# Reading an Antibody Interface on a DUF718 Domain

How does a binder hold a surface that changes character every few residues? The site here is built mostly from helices of a bacterial DUF718 domain-containing protein. Greasy or small residues (P63, I66, G67, F68, L75) lie close to acids (E18, D26, D70), with polar Q64 and T71 among them. A side chain that suits one patch may be wrong for its neighbor.

The binder is an antibody Fv. H: marks its heavy chain and L: its light chain, and residues are numbered sequentially along each chain. Structures and gains or losses in binding alike are calculated, not measured, so whether any of these designs really binds is unknown.

Target sequence: MPKFSNVVRCQVKPDAHEAFMAAFDDGPSYPGLQSQFVIKTGEHTYCSCGIWESEEALVAARPQMIGFLDTIRGLLVELSPELGLTDPVSGTVIYEEGLS

Starting binder, the first best design so far: VH: EVQLVQSGAEVKKPGESLKISCKASGYNLLALWIGWVRQMPGKGLEWMGIILIGVSDTRYSPSFQGQVTISADKSISTAYLQWSSLKASDTAMYYCARLNNSSFALDYWGQGTLVTVSS VL: DIQMTQSPSSLSASVGDRVTITCQASQDTGFGYNWYQQKPGKAPKLLIYDATSLETGVPSRFSGSGSGTDFTLTISSLQPEDIATYYCQQGYYQLLLTFGQGTKVEIK

## CDR-L1 and CDR-H1: two loops at the rim

We begin with L:F31Y, in CDR-L1. The phenylalanine rests against the target's G67, and tyrosine keeps the ring but adds a hydroxyl. On this prediction, L:F31Y would make binding weaker, so F31 stays. The model does not place the new side chain with confidence. Perhaps the extra polar group fits poorly beside a bare glycine.

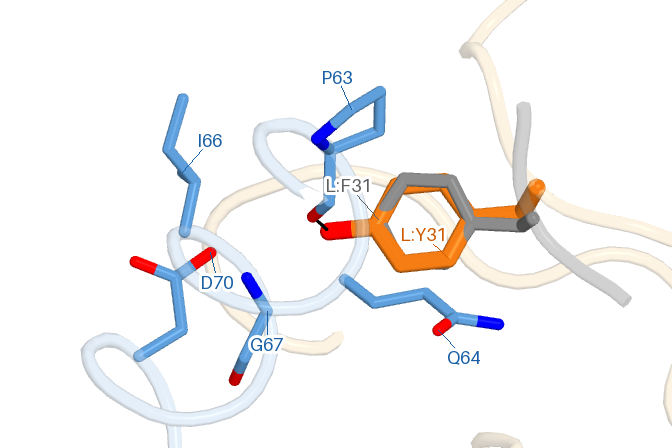
L:F31Y in close-up, old side chain gray and new one orange, with target residues P63, Q64, I66, G67 and D70 in blue. In every panel, a dashed line is a polar contact in that particular model; the text counts only contacts that most of the models share.

The next design puts an acid at the same position, L:F31E, again replacing the ring that touches the target's G67. The predicted binding outcome for L:F31E, with the best design so far as the point of comparison, is a loss, and it is not kept. The glutamate has no reliably modelled position either. A likely reason is that a charged chain gains little from a nonpolar contact.

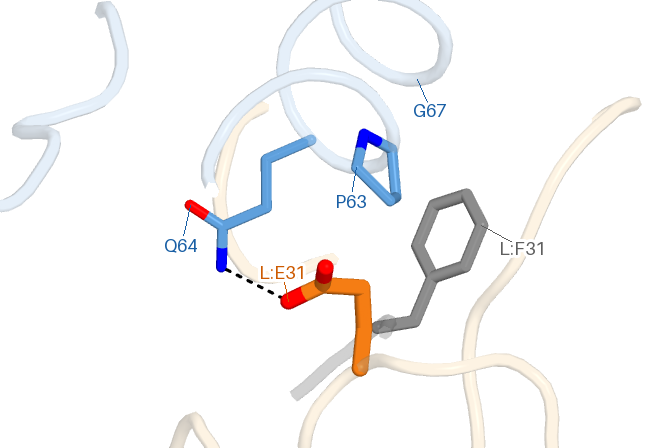
Close-up of L:F31E with target residues P63, Q64 and G67.

Now the heavy chain. H:L30A trims a leucine in CDR-H1 that lies against the target's E18. What H:L30A does, basically, is boost predicted binding, and the mutation is carried forward. The alanine only grazes the target's E18, A19 and A22, while L:F31 now also reaches Q64. Greasy leucine is a poor partner for a charged glutamate, which may be why losing it costs nothing.

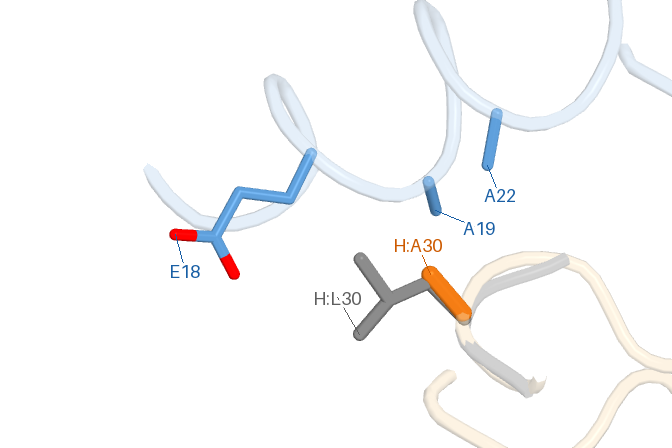
Close-up of H:L30A with target residues E18, A19 and A22.

Back in CDR-L1, L:F31H swaps the phenylalanine for a smaller, more polar ring. In the best design so far, F31 touches the target's P63, Q64 and G67. Next to that design, the L:F31H variant is predicted to bind the target worse, and it is dropped. Histidine keeps only P63, and L:Y93 loses its own contact with P63. The ring's polarity probably suits this patch less well.

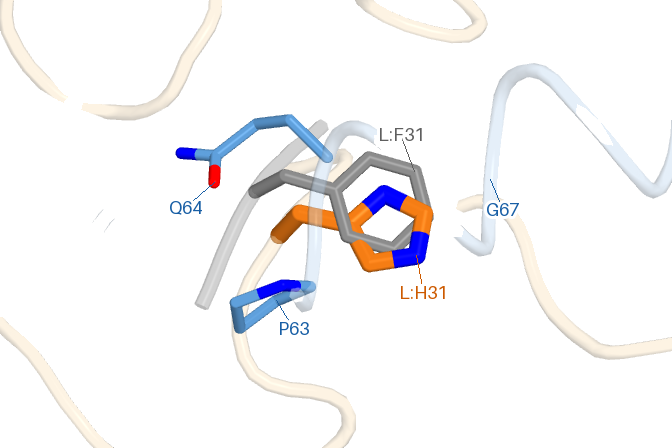
Close-up of L:F31H with target residues P63, Q64 and G67.

## CDR-H3 and CDR-H2: the heavy chain's center

H:N101R is in CDR-H3, where the asparagine sits against the target's F68 and T71. The sequence containing H:N101R is predicted to bind the target more tightly, and arginine joins the best design so far. It still covers F68 and T71, extends to A23 and D26, and hydrogen-bonds to T71 through both that residue's side chain and its backbone. Two contacts vanish elsewhere: H:N28 with D25, and L:Y93 with P63. Arginine's length and its positive charge near an acid plausibly outweigh them.

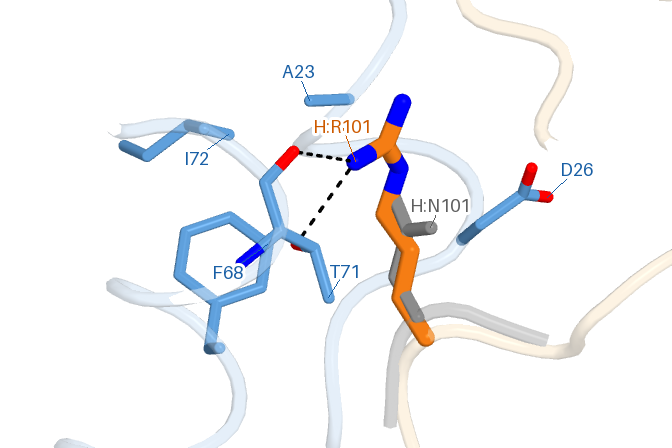
Close-up of H:N101R with target residues A23, D26, F68, T71 and I72.

In CDR-H2, H:D57N replaces an aspartate whose side chain hydrogen-bonds to the backbone of the target's G74. The change removes a negative charge and hardly alters size. The predicted affinity conferred by H:D57N trails that of the best design so far by a wide margin, so D57 remains. Asparagine merely brushes G74, and H:R59 loses its hydrogen bond to the backbone of D70. Since the two side chains are so alike in size, the lost charge is the natural suspect.

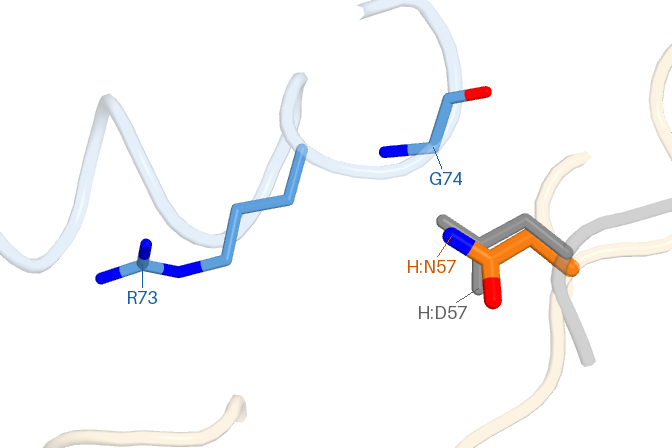
Close-up of H:D57N with target residues R73 and G74.

## CDR-L1 and CDR-L3: the light chain's edge

L:T29V exchanges a hydroxyl for a methyl in CDR-L1, at a residue that makes only slight contact with the target's P63. On this prediction, L:T29V would make binding stronger, and valine is kept. Yet its contact with P63 is as slight as before, and no other contact changes. The contacts do not explain the gain.

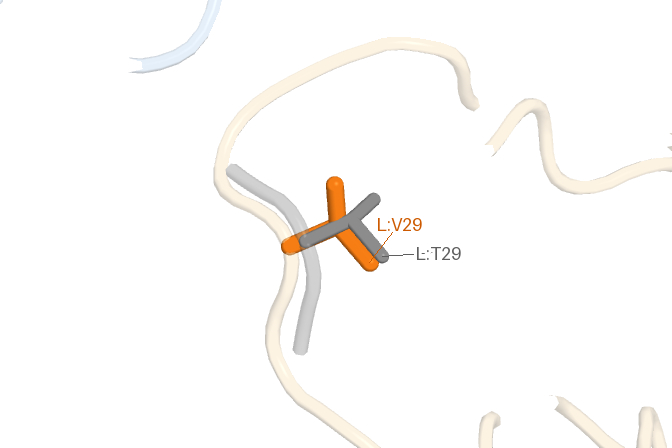
Close-up of L:T29V, with no target residue close enough to be drawn.

L:L95F enlarges a CDR-L3 leucine that just reaches the target's T71. The predicted binding outcome for L:L95F, with the best design so far as the point of comparison, is a large loss, and leucine stays. The phenylalanine does make more contact of its own, with D70 and T71. But H:D57 loses its hydrogen bond to the backbone of G74, and H:R59 its bond to the backbone of D70. The added bulk may push the heavy chain out of place.

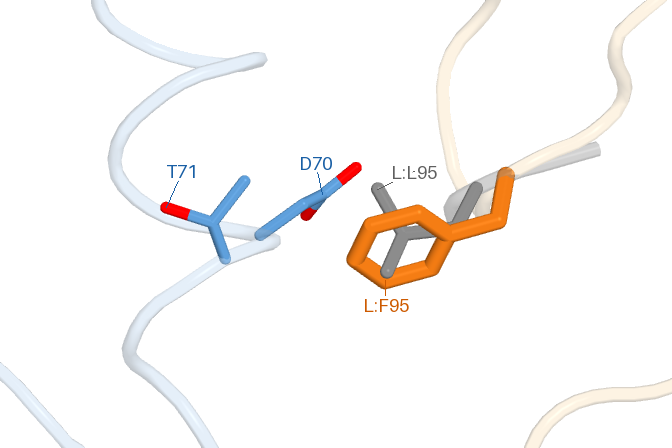
Close-up of L:L95F with target residues D70 and T71.

## CDR-H3 and CDR-L1: either side of F68

H:R101D reverses the charge at position 101. In the best design so far, the arginine forms a salt bridge with the target's D26, hydrogen-bonds to T71, and lies against A23 and F68. What H:R101D does, basically, is reduce predicted binding, and severely; arginine stays. The aspartate has no trustworthy modelled position. An acid facing D26 should be repelled where arginine is attracted.

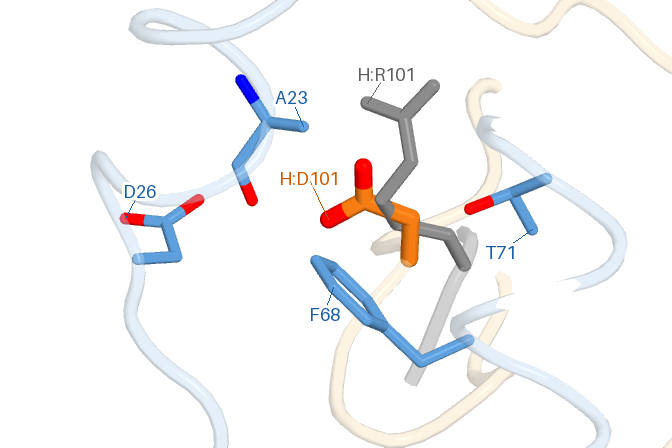
Close-up of H:R101D with target residues A23, D26, F68 and T71.

L:F31H now returns, this time with H:R101 and L:V29 in place. The phenylalanine again touches the target's P63, Q64 and G67. Next to the best design so far, the L:F31H variant is predicted to bind the target far worse, and it is set aside. This time the histidine cannot be placed confidently at all. Its polarity remains the simplest explanation.

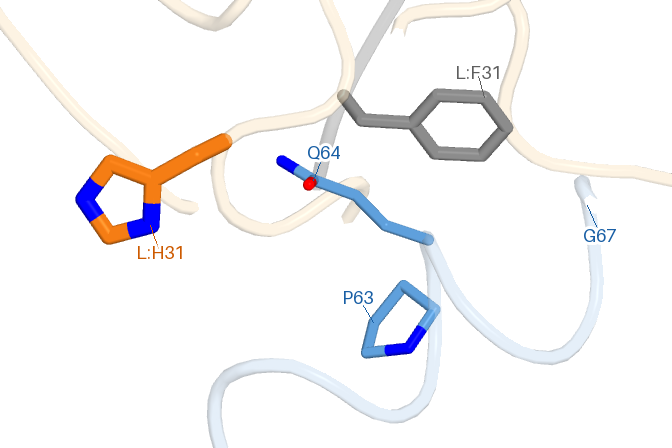
Another close-up of L:F31H with target residues P63, Q64 and G67.

H:S102F puts a large ring where a small serine touches the target's P28 and hydrogen-bonds through its backbone to Q64. The sequence containing H:S102F is predicted to bind the target more loosely, so serine is retained. The ring reaches G27, P28, Y30 and F68, and the backbone bond survives. However, H:N28 loses its hydrogen bond to D26, H:A31 its contact with A23, and H:R101 its packing against D26. The larger side chain probably crowds its neighbors.

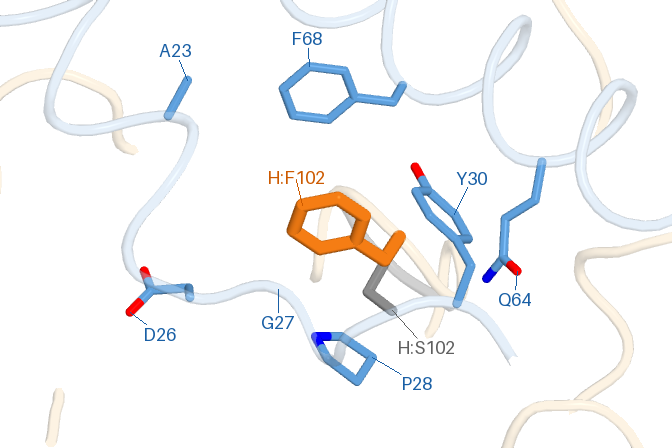
Close-up of H:S102F with target residues A23, D26, G27, P28, Y30, Q64 and F68.

L:F31E also gets a second test in the improved background, replacing a ring in contact with the target's P63, Q64 and G67. The predicted affinity conferred by L:F31E trails that of the best design so far by a large margin, and phenylalanine stays. Glutamate holds no lasting contact with the target. H:V55 gains G74, but H:A31 loses A22, L:Y93 loses I66, and the H:S102 backbone bond to Q64 disappears. A charged chain seems unable to replace a nonpolar ring here.

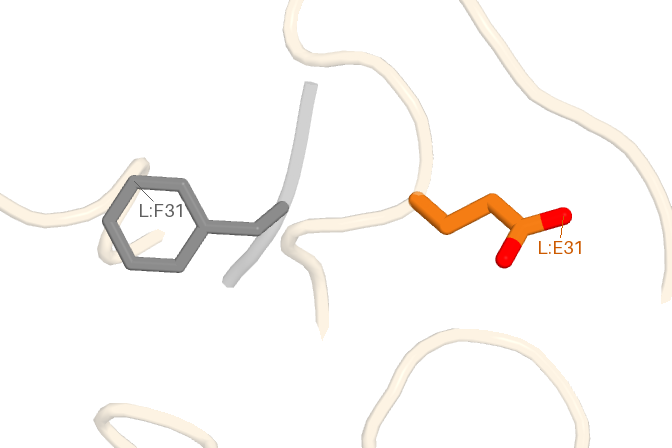
Close-up of L:F31E, the old binder laid onto the new pose, with no target residue close enough to be drawn.

## CDR-H2, CDR-H3 and CDR-H1: around the heavy-chain loops

H:G54Y gives a side chain to a CDR-H2 glycine that has no stable contact with the target. On this prediction, H:G54Y would make binding stronger, and tyrosine is carried forward. It lies against the target's E18, and H:Y27 gains a hydrogen bond to D26. In exchange, H:N28 loses its bond to D26, and H:A31 loses A19 and A23. A large side chain can cover surface that glycine leaves open, which may account for the gain.

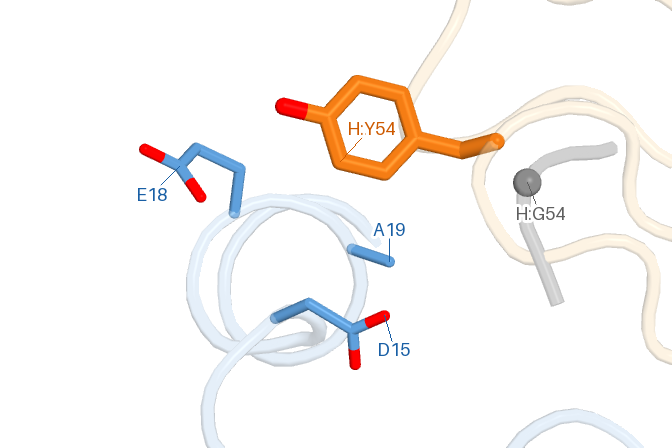
Close-up of H:G54Y with target residues D15, E18 and A19.

H:F104Q replaces a CDR-H3 phenylalanine that rests on the target's G67 and T71 with a polar, nonaromatic chain. The predicted binding outcome for H:F104Q, with the best design so far as the point of comparison, is a large loss, and F104 stays. Glutamine keeps G67 but not T71. New polar contacts appear, including a salt bridge from H:R98 to D26, while H:S102 loses both P28 and Q64, and L:F31 loses P63. The new polar bonds apparently do not repay the lost nonpolar contact.

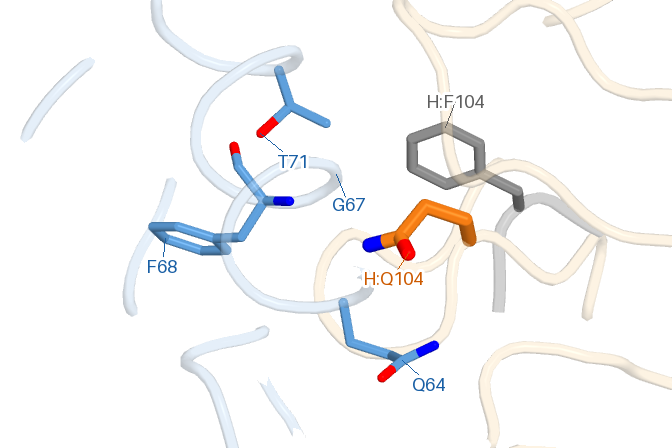
Close-up of H:F104Q with target residues Q64, G67, F68 and T71.

H:Y27E changes the CDR-H1 tyrosine that hydrogen-bonds to the target's D26. What H:Y27E does, basically, is reduce predicted binding, so tyrosine is kept. The glutamate makes no durable contact, although H:Y54 gains A19 and H:D57 packs against G74. Repulsion between two acids is a reasonable explanation.

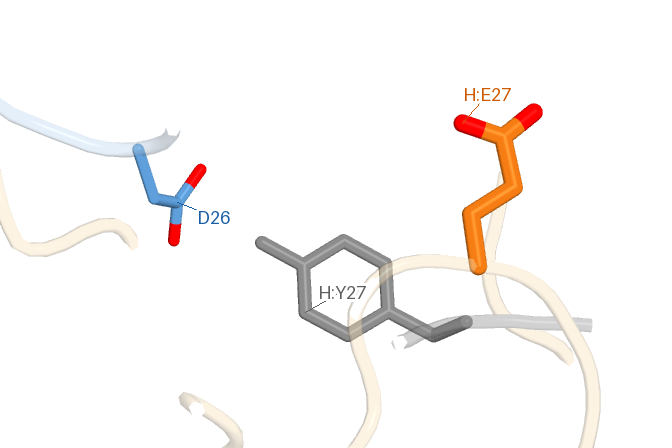
Close-up of H:Y27E with target residue D26.

L:F31L keeps position 31 nonpolar but removes the ring that touches the target's P63, Q64 and G67. Next to the best design so far, the L:F31L variant is predicted to bind the target far worse, and phenylalanine stays. Leucine finds no stable contact. L:Y92 gains Q64, but L:Y93 loses I66 and the H:S102 backbone bond to Q64 is gone. Greasiness alone is evidently not enough; the flat ring seems to matter too.

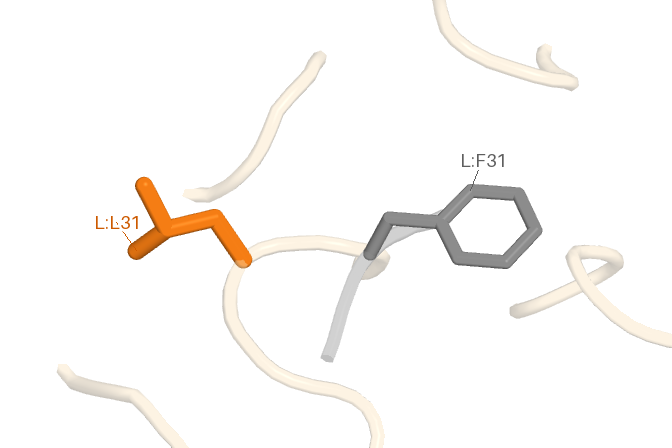
Close-up of L:F31L, the old binder laid onto the new pose, with no target residue close enough to be drawn.

## What this target wants from a binder

The overall best design carries H:L30A, H:N101R, L:T29V and H:G54Y, and is predicted to bind far better than the starting binder.

Best design, full sequence: VH: EVQLVQSGAEVKKPGESLKISCKASGYNLAALWIGWVRQMPGKGLEWMGIILIYVSDTRYSPSFQGQVTISADKSISTAYLQWSSLKASDTAMYYCARLNRSSFALDYWGQGTLVTVSS VL: DIQMTQSPSSLSASVGDRVTITCQASQDVGFGYNWYQQKPGKAPKLLIYDATSLETGVPSRFSGSGSGTDFTLTISSLQPEDIATYYCQQGYYQLLLTFGQGTKVEIK

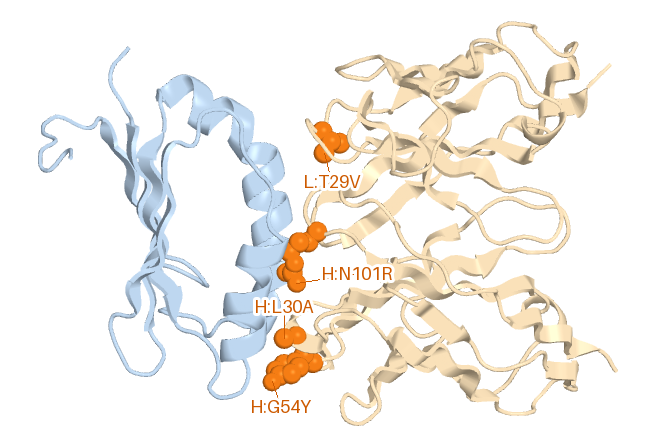
The whole final complex, target pale blue and binder pale orange, with the side chains that differ from the start as orange spheres.

The predictions favor a plain phenylalanine at L:31, against the target's P63, Q64 and G67. Tyrosine, histidine, glutamate and leucine all fall short, so the position seems to need a ring without added polarity. H:104 also favors phenylalanine over glutamine, though no other replacement is tried there.

Near the target's D26, favor positive charge and avoid acids. At H:101, arginine beats asparagine, and aspartate is far worse than arginine. At H:27, tyrosine beats glutamate. At H:57 the preference flips: aspartate, bonded to the backbone of G74, is strongly favored over its neutral look-alike.

Size has to be judged position by position. The predictions favor a small residue at H:30 and H:102 and leucine rather than phenylalanine at L:95, yet a large tyrosine at H:54. The designs with phenylalanine at H:102 and L:95 show that a new side chain can gain contacts of its own while the interface loses others and binding is predicted to weaken. Valine at L:29 is favored too, for reasons the contacts leave open.

Other contacts, such as H:W33 with T71 and H:L52 with L75, are predicted in the best design but never tested by mutation, so their importance remains an assumption.